# Side-chain replacements in an antibody Fv against a GFA family protein

The site on this GFA family protein from Alphaproteobacteria posed a mixed chemical problem. Its strands presented methionine and phenylalanine side chains, while the adjoining loops carried charged residues and a run of prolines. A binder had to cover the nonpolar surface while accommodating the polar groups around it.

Target sequence: MMPQQQEVYMSDDTVTTGSCLCGNVRYEVTGDPMFAAHCCCTDCQKASGADHITLAFYQETQVAITGELAEYSVTADSGNTNTRIFCPKCGSRLFGRNSAREGVIGVQVGTLDNPKNIKPAAVVYTRNRRDWDVLDENLAAFEGAPPPG

Starting Fv: VH: DVQLQESGPSLVKPSQTLSLTCSVTGDSIKYKMNSWIRKFPGNRLEYMGFVLGEIVRYYNPSLKSRISITRDTSKNQYYLDLNSVTTEDTATYYCANGPLKYWGQGTLVTVSA VL: DIVLTQSPATLSVTPGNSVSLSCRASQSVGTSLHWYQQKSHESPRLLIKYAKKLLSGIPSRFSGSGSGTDFTLSINSVETEDFGMYFCQQSYDYPYTFGGGTKLEIK

Computed backbone of the complex, before any changes:
Amino acid sequence: MMPQQQEVYMSDDTVTTGSCLCGNVRYEVTGDPMFAAHCCCTDCQKASGADHITLAFYQETQVAITGELAEYSVTADSGNTNTRIFCPKCGSRLFGRNSAREGVIGVQVGTLDNPKNIKPAAVVYTRNRRDWDVLDENLAAFEGAPPPG
Amino acid sequence: DVQLQESGPSLVKPSQTLSLTCSVTGDSIKYKMNSWIRKFPGNRLEYMGFVLGEIVRYYNPSLKSRISITRDTSKNQYYLDLNSVTTEDTATYYCANGPLKYWGQGTLVTVSA
Amino acid sequence: DIVLTQSPATLSVTPGNSVSLSCRASQSVGTSLHWYQQKSHESPRLLIKYAKKLLSGIPSRFSGSGSGTDFTLSINSVETEDFGMYFCQQSYDYPYTFGGGTKLEIK
Repeated sequence: MMPQQQEVYMSDDTVTTGSCLCGNVRYEVTGDPMFAAHCCCTDCQKASGADHITLAFYQETQVAITGELAEYSVTADSGNTNTRIFCPKCGSRLFGRNSAREGVIGVQVGTLDNPKNIKPAAVVYTRNRRDWDVLDENLAAFEGAPPPG
Repeated sequence: DVQLQESGPSLVKPSQTLSLTCSVTGDSIKYKMNSWIRKFPGNRLEYMGFVLGEIVRYYNPSLKSRISITRDTSKNQYYLDLNSVTTEDTATYYCANGPLKYWGQGTLVTVSA
Repeated sequence: DIVLTQSPATLSVTPGNSVSLSCRASQSVGTSLHWYQQKSHESPRLLIKYAKKLLSGIPSRFSGSGSGTDFTLSINSVETEDFGMYFCQQSYDYPYTFGGGTKLEIK
């Protein structure tokens, strides 16, 4: 039996690599994300230039980053700060942080080299989804943010 | 094929905690919205709450501090705990996911002295 | 809380005829409105999601329409297997709520 067939899968030891377009920023992710979702909010659309982004959320200790980063922050209606993190040389959007989720980092899945094990669980901000942007109808869908808990 | 099955007590005394298990086969619960719904006598349905991934959860405000939904992905199970029950909590309890595409058979729980 | 009012409470129909079931929301729910069937001694069965999207395996005689506050489930040429309870449910805002149901019964 391959190690990966354990029921928990258990990819705690699995390392996935990623980088910006120019290669100045590189990173490694160990293990599985806590959660992954497609985001159709207008800020994500404007920041990326795409119809949606896909984020996978990790504990910061799961992610090792090398290279120079730049940041842009926006204060949300809740008073929380959303920080988008990108390569200052090529502009690739790589990571995000929210002040409400200390110790958690979002990874833009499009910058992973081999994201085959990423399974989005939801689509958020569907009220802003473009009509042409067809996403998996079987995912949990939220008009705005998921409930705070 | 995805199958869900509720298990737990059919009779619970007032003031006790109602604990139910949803066992899922045919797909992983890890990245699914795992919900609990109940149906009261008289055909009224109530969405009790859900868990989604490790960080998203929702509890109906009517159940507030009495409800907890947890999961064990290694067993592919998720759980309902409802504290301090009264006779008004008598209902058929369903687990569902996908979202609400796949349902268990339901389990009747009666709360009486 | 968003209240969903289903009407009529009971609808009697002769098999072969067509019917429409109404669900009215107390405020707009966009298209985040879903329809379920529940027959006696069975679990609810999702028929239509997002007002109009028929689930795979559900007969084409079922259809949904509406947006905002007014929604309709239609059944063309009702068959004997269609009798039972029908519920609408909104997923627009918390708490998610169900309507009180419409009982479809043989005339």

Numbering is sequential along each chain, rather than following an antibody scheme. Binder residues carry the prefix VH or VL, and all others belong to the target. The effect of each replacement was inferred from predicted structures, so contacts and outcomes alike were computed, not measured.

Initially, CDR-H2 lay across target M34, F35, F142, P146 and P147. VH K30 formed a salt bridge with D32, and VL made polar contacts with E137, N138 and E143. Each variant was built on the running best and compared with it.

## VH I55L

In terms of predicted binding, VH I55L was an improvement over the starting design. The isoleucine in CDR-H2 had rested against target M34 and F35. Leucine kept both contacts and also reached F57. It branches one carbon farther from the backbone, which may have let the same nonpolar volume fit this patch more fully. The variant became the running best.

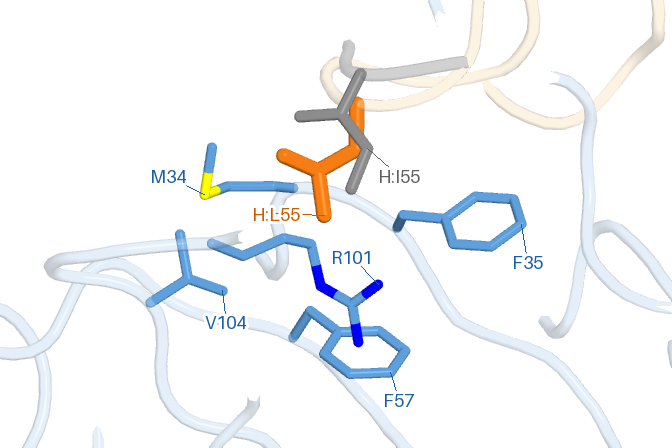
VH I55L is shown with the old side chain in gray, the new one in orange, and target M34, F35, F57, R101 and V104 in blue. These views use one predicted model apiece and draw its polar contacts as dashes; the text counts only contacts that most of the models share.

## VH R57I and VL Y94L

For VH R57I with VL Y94L, the prediction was enhanced binding. VH position 57, in CDR-H2, only grazed target P147, P148 and G149 with either side chain. In CDR-L3, the tyrosine had lain against P147, and leucine touched F142 as well.

Elsewhere, VH Y31 gained a hydrogen bond to the P33 backbone and VH P99 settled against L139 and A140. Hydrogen bonds from VL S32 to E143 and from VL K49 to the E137 backbone were lost. Wider nonpolar coverage plausibly outweighed these losses, although neither replacement was tested alone. Both were carried forward.

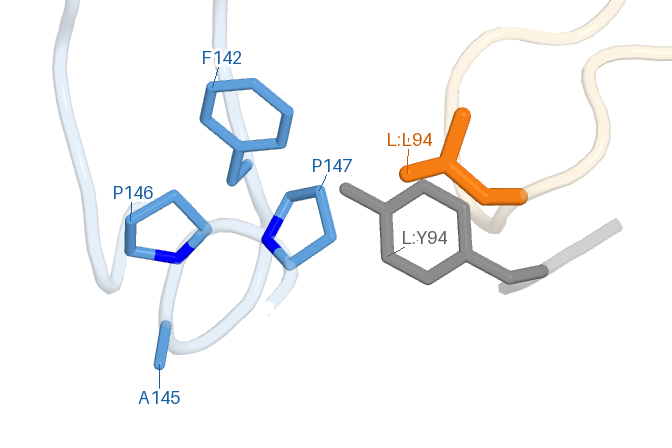
VL Y94L is shown with target F142, A145, P146 and P147.

## VH Y31D and VH G53D

The variant combining VH Y31D and VH G53D gave a large loss of predicted affinity. In CDR-H1, aspartate touched target A121 but lacked the tyrosine's hydrogen bond to the P33 backbone. In CDR-H2, the other aspartate lay against F35, which glycine had only skimmed. The VH K30 salt bridge, the contact of VH L52 with F142 and the backbone hydrogen bond between VH E54 and M34 also disappeared.

Carboxylates are costly to desolvate against nonpolar surface, and the nearby target D32 may have added repulsion. The individual effects were not separated, and the pair was discarded.

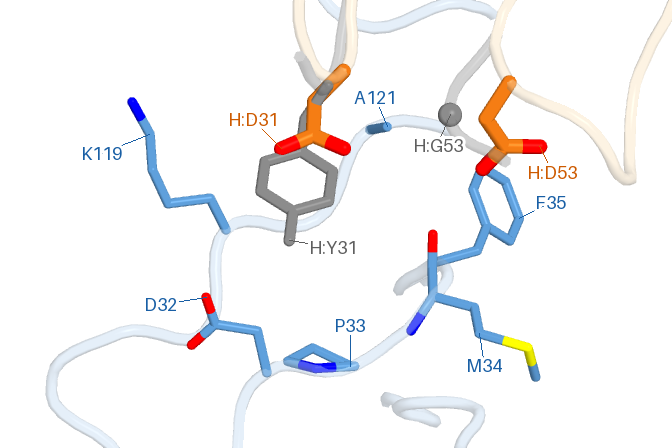
VH Y31D and VH G53D are shown with target D32, P33, M34, F35, K119 and A121.

## VL L55E

The predicted affinity of the VL L55E variant stayed about level with the running best. Neither leucine nor glutamate at this CDR-L2 position made a persistent contact with the target, which probably explained why the added charge was tolerated. Leucine was retained.

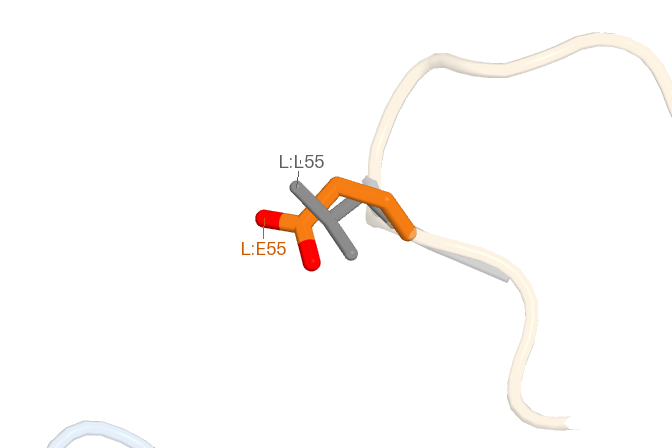
VL L55E is shown, with no target residue near enough to be drawn.

## VH G53S and VH E54V

Introducing VH G53S and VH E54V left the predicted affinity essentially unchanged. Serine made fuller contact with target F35 than glycine had. Valine stayed against M34 but lacked the backbone hydrogen bond that glutamate had made to it.

VH L55 gained a backbone hydrogen bond with G149, VH I57 came against the same residue, and VL Y50 met E137. However, VH L55 left F35, and VH Y31 lost its bond to P33. These gains and losses appeared to cancel, and the pair was not adopted.

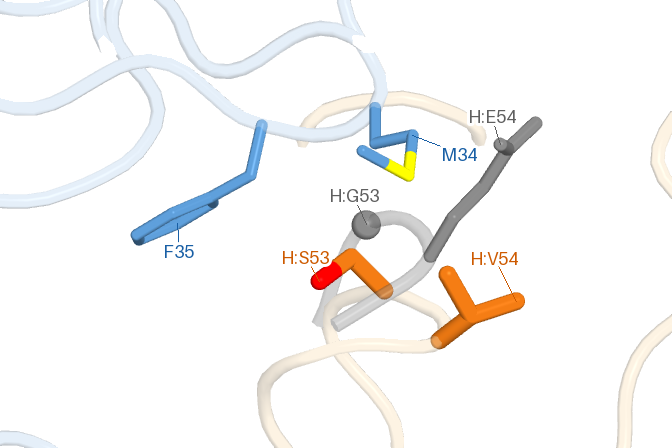
VH G53S and VH E54V are shown with target M34 and F35.

## VL Y92A

Binding was modelled for VL Y92A, which neither helped nor hurt. The CDR-L3 tyrosine had leaned against target E143, whereas alanine hardly reached it. An aromatic ring beside a charged loop residue apparently contributed little. The running best kept its tyrosine.

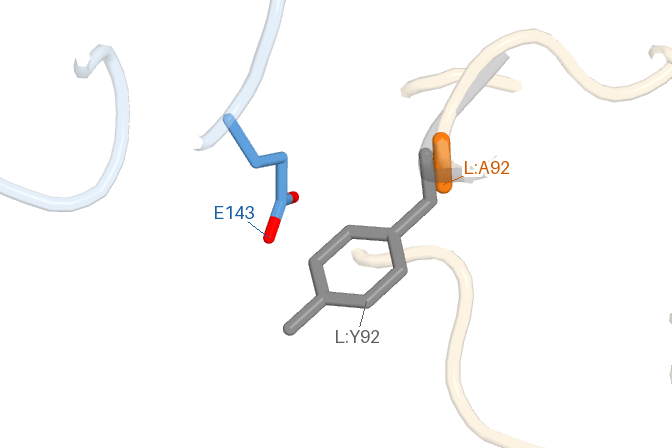
VL Y92A is shown with target E143.

## VH L55F and VL Y96H

In predicted binding, VH L55F with VL Y96H was a large step backward from the running best. Phenylalanine remained on target M34 and F35 but contacted R101 in place of F57. In CDR-L3, histidine lost the tyrosine's marginal contact with A141 and F142. VH P99 also shifted from A140 to N138.

The rigid ring may have been unable to occupy the space that leucine filled, but the histidine could also have been responsible. Neither replacement was kept.

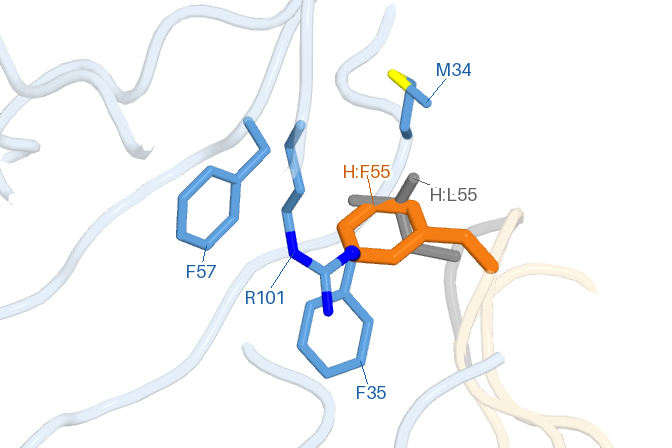
VH L55F is shown with target M34, F35, F57 and R101.

## VH E54I

For VH E54I, the prediction was reduced binding. Like glutamate, isoleucine lay against target M34 and made a backbone hydrogen bond with it, so the contacts did not explain the decline. Together with the earlier valine variant, this gave no sign that a nonpolar side chain was useful here, despite the neighboring methionine. Glutamate was retained.

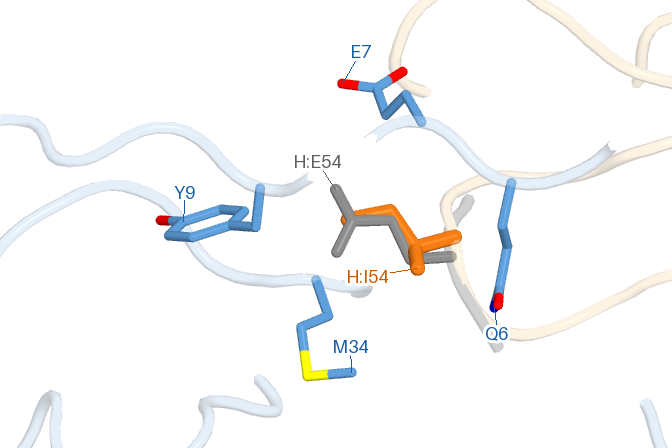
VH E54I is shown with target Q6, E7, Y9 and M34.

## VH L55S

The VH L55S variant gave a large drop in predicted affinity. Leucine had covered target M34, F35 and F57, while serine only brushed G149. VH Y31 also lost its hydrogen bond to P33, and VH P99 moved from A140 to N138.

This single replacement showed how heavily the modelled interface depended on VH position 55. A short polar side chain presumably left the hydrophobic patch unfilled and loosened the surrounding contacts. Leucine stayed.

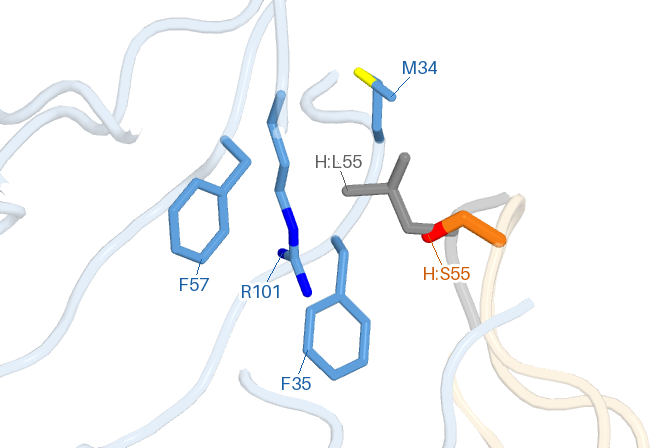
VH L55S is shown with target M34, F35, F57 and R101.

## VH L52I and VL Y96F

With VH L52I and VL Y96F, predicted affinity remained close to that of the running best. In CDR-H2, isoleucine preserved the leucine's contacts with target F35 and F142 but not with A121. Phenylalanine skimmed A141 and F142 just as tyrosine had, and VH P99 lost contact with A140.

Both replacements largely conserved size and character, and the VL Y96 hydroxyl seemed dispensable. The pair was not carried forward.

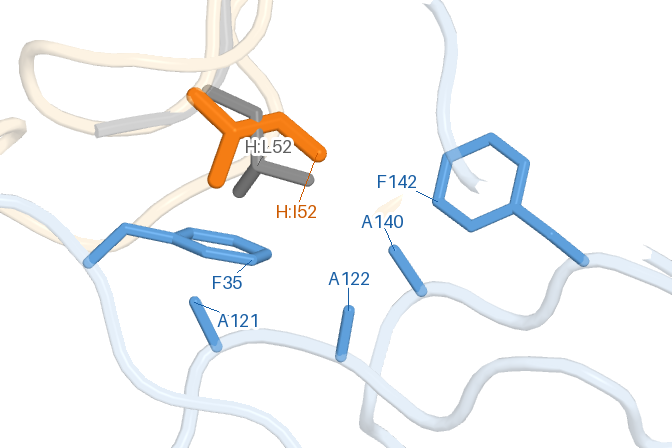
VH L52I is shown with target F35, A121, A122, A140 and F142.

## VL Y92T

Introducing VL Y92T made no appreciable difference to predicted affinity. Threonine maintained the contact with target E143, and VL Y50 gained one with E137. Tyrosine, alanine and threonine thus performed alike, suggesting that this position placed little demand on its side chain. The running best was unchanged.

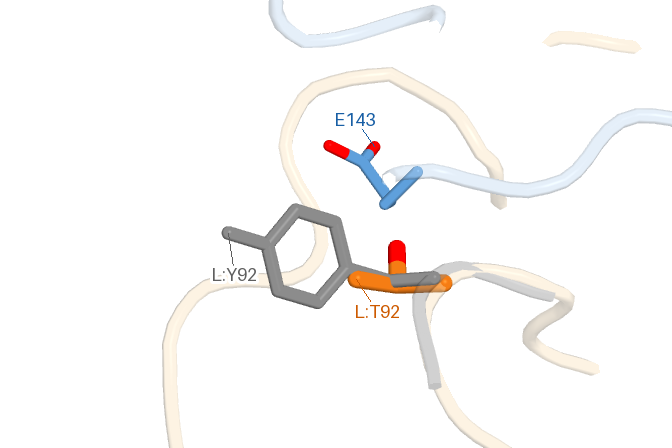
VL Y92T is shown with target E143.

## VH V51F and VH G53S

Binding was modelled for VH V51F with VH G53S, and the pair helped. Neither valine nor phenylalanine at VH position 51 made a lasting target contact, while serine again lay against F35. VH L55 left F35 but gained hydrogen bonds involving the backbone with R101 and G149, and VH I57 came against G149. VH E54 lost its contacts with M34.

Serine had produced a similar rearrangement without a net gain when paired with VH E54V. The phenylalanine may have supported CDR-H2 from within, or keeping the glutamate may have mattered, but no variant distinguished these possibilities. Both replacements entered the running best.

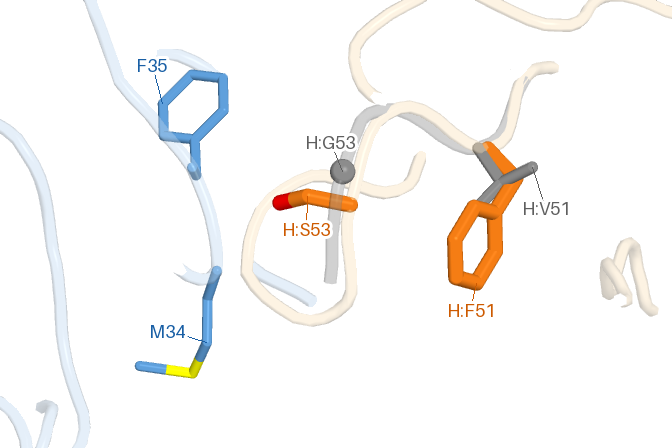
VH V51F and VH G53S are shown with target M34 and F35.

## VL K49N

In terms of predicted binding, VL K49N was neither a gain nor a loss. The framework lysine had donated a hydrogen bond to target N138, whereas the shorter asparagine only grazed E137. VL K53 also lost its close packing against E137. These polar contacts probably offered little advantage over contact with water. Lysine was kept.

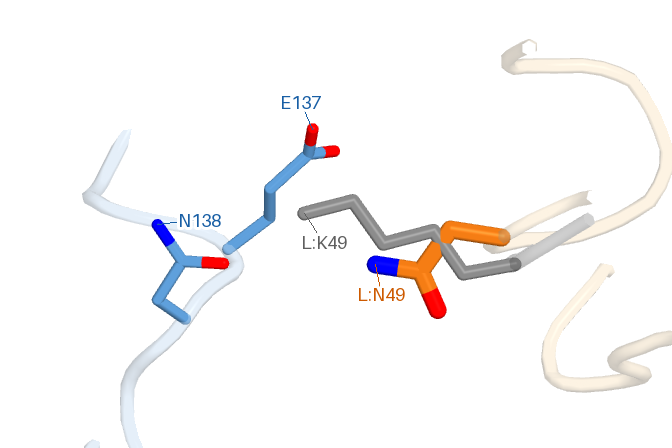
VL K49N is shown with target E137 and N138.

## VH Y31F and VH L52F

For VH Y31F with VH L52F, the prediction was sharply reduced binding. Without the hydroxyl, VH position 31 lost its hydrogen bond to the target P33 backbone, although the ring stayed on F35 and also met M34. At VH position 52, phenylalanine touched F35 and A121, as leucine had.

The missing bond was an incomplete explanation, since it had also vanished in the neutral VH G53S and VH E54V variant. Crowding by an extra ring near F35 was another possibility. The causes remained unresolved, and the pair was discarded.

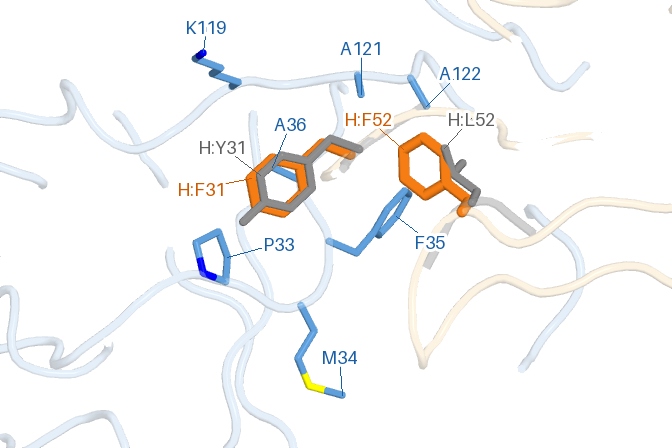
VH Y31F and VH L52F are shown with target P33, M34, F35, K119, A121 and A122.

## VH L55N and VH P99S

The variant carrying VH L55N and VH P99S showed a large loss of predicted affinity. Asparagine kept the backbone hydrogen bond with target G149, but lost the leucine's bond to R101 and its nonpolar contacts with M34, F57 and V104. In CDR-H3, proline had lightly touched N138, L139 and A140, while serine brushed E137 and N138.

New contacts from VH Y31 to K119 and from VL S32 to E143 came at the expense of others with P33, N138 and G149. As with VH L55S, a polar residue appeared unable to cover the hydrophobic patch, although removing the proline may have contributed. Neither replacement was kept.

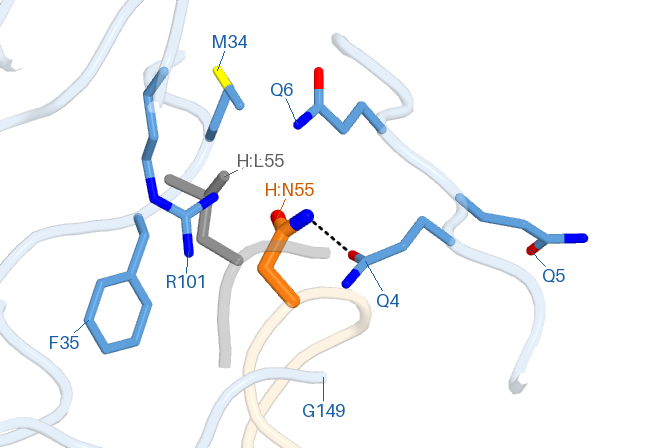
VH L55N is shown with target M34, F35, R101 and G149.

## VL K53R

The VL K53R variant was predicted to bind about as well as the running best. Arginine reproduced the packing and salt bridge that this CDR-L2 lysine had made with target E137, so either cation seemed adequate. The hydrogen bond between VH L55 and R101 disappeared without evident cost. Lysine was retained.

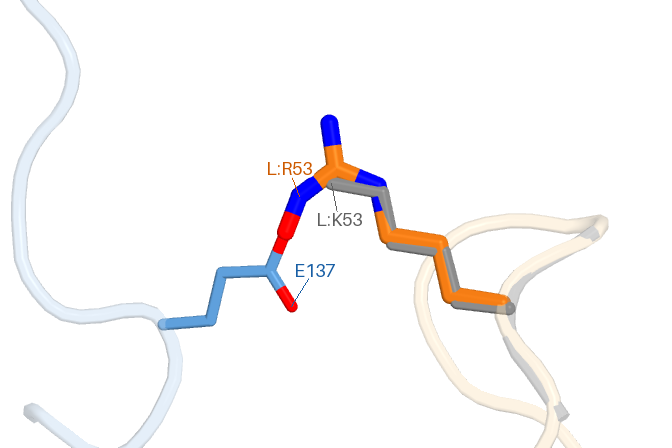
VL K53R is shown with target E137.

## VH F50V

Introducing VH F50V greatly decreased the predicted affinity. The phenylalanine in CDR-H2 had lain against target F142 and P147, and valine made no stable contact with the target. VH M33 also lost F142, while VH P99 gained N138. Aromatic rings pair well with both phenylalanine and proline, and valine was probably too short to fill the space between them. Phenylalanine stayed.

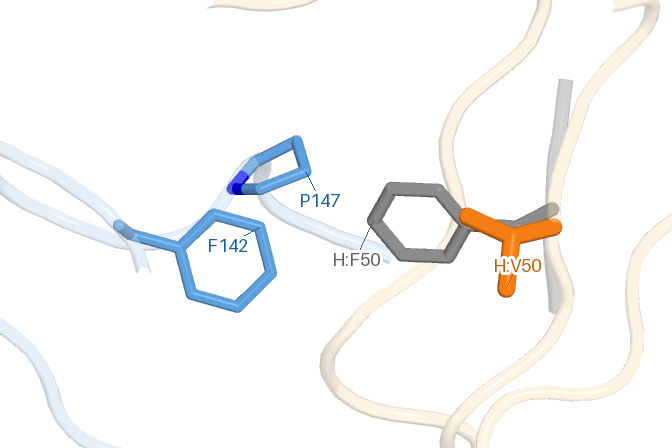
VH F50V is shown with target F142 and P147.

## The final design and what the predictions favor

The best design overall carried VH V51F, VH G53S, VH I55L, VH R57I and VL Y94L. Its predicted binding was far better than that of the starting Fv, and its interface was modelled with confidence.

Final Fv: VH: DVQLQESGPSLVKPSQTLSLTCSVTGDSIKYKMNSWIRKFPGNRLEYMGFFLSELVIYYNPSLKSRISITRDTSKNQYYLDLNSVTTEDTATYYCANGPLKYWGQGTLVTVSA VL: DIVLTQSPATLSVTPGNSVSLSCRASQSVGTSLHWYQQKSHESPRLLIKYAKKLLSGIPSRFSGSGSGTDFTLSINSVETEDFGMYFCQQSYDLPYTFGGGTKLEIK

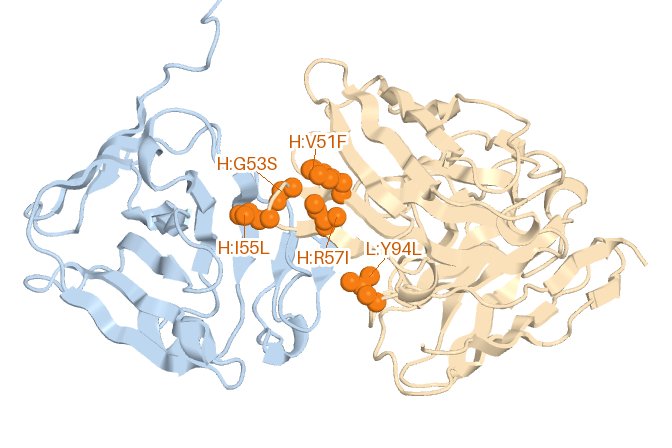
The final complex is shown with the target in pale blue, the binder in pale orange, and side chains that differ from the start as orange spheres.

The predictions favor an interface carried by well-fitted nonpolar side chains, mainly in CDR-H2. The clearest preferences are leucine at VH position 55, against target M34, F57 and V104, and a large ring such as VH F50 against F142 and P147. VH M33, VH V56, VH Y58 and VL L94 extend this cover. Around F35, the favored combination is VH Y31, a medium aliphatic residue at VH position 52 and a small uncharged one at VH position 53. VH F51, VH S53, VH I57 and VL L94 were beneficial in pairs, so their individual contributions remain uncertain.

The polar periphery appears more permissive: VL positions 49, 55 and 92 tolerated changes, and either lysine or arginine at VL position 53 paired with E137. The predictions argue against serine at VH position 55, a smaller side chain such as valine at VH position 50, and isoleucine at VH position 54. With less certainty, because they were tested only in pairs, they also disfavor asparagine or phenylalanine at VH position 55, aspartates at VH positions 31 and 53, and phenylalanines at VH positions 31 and 52.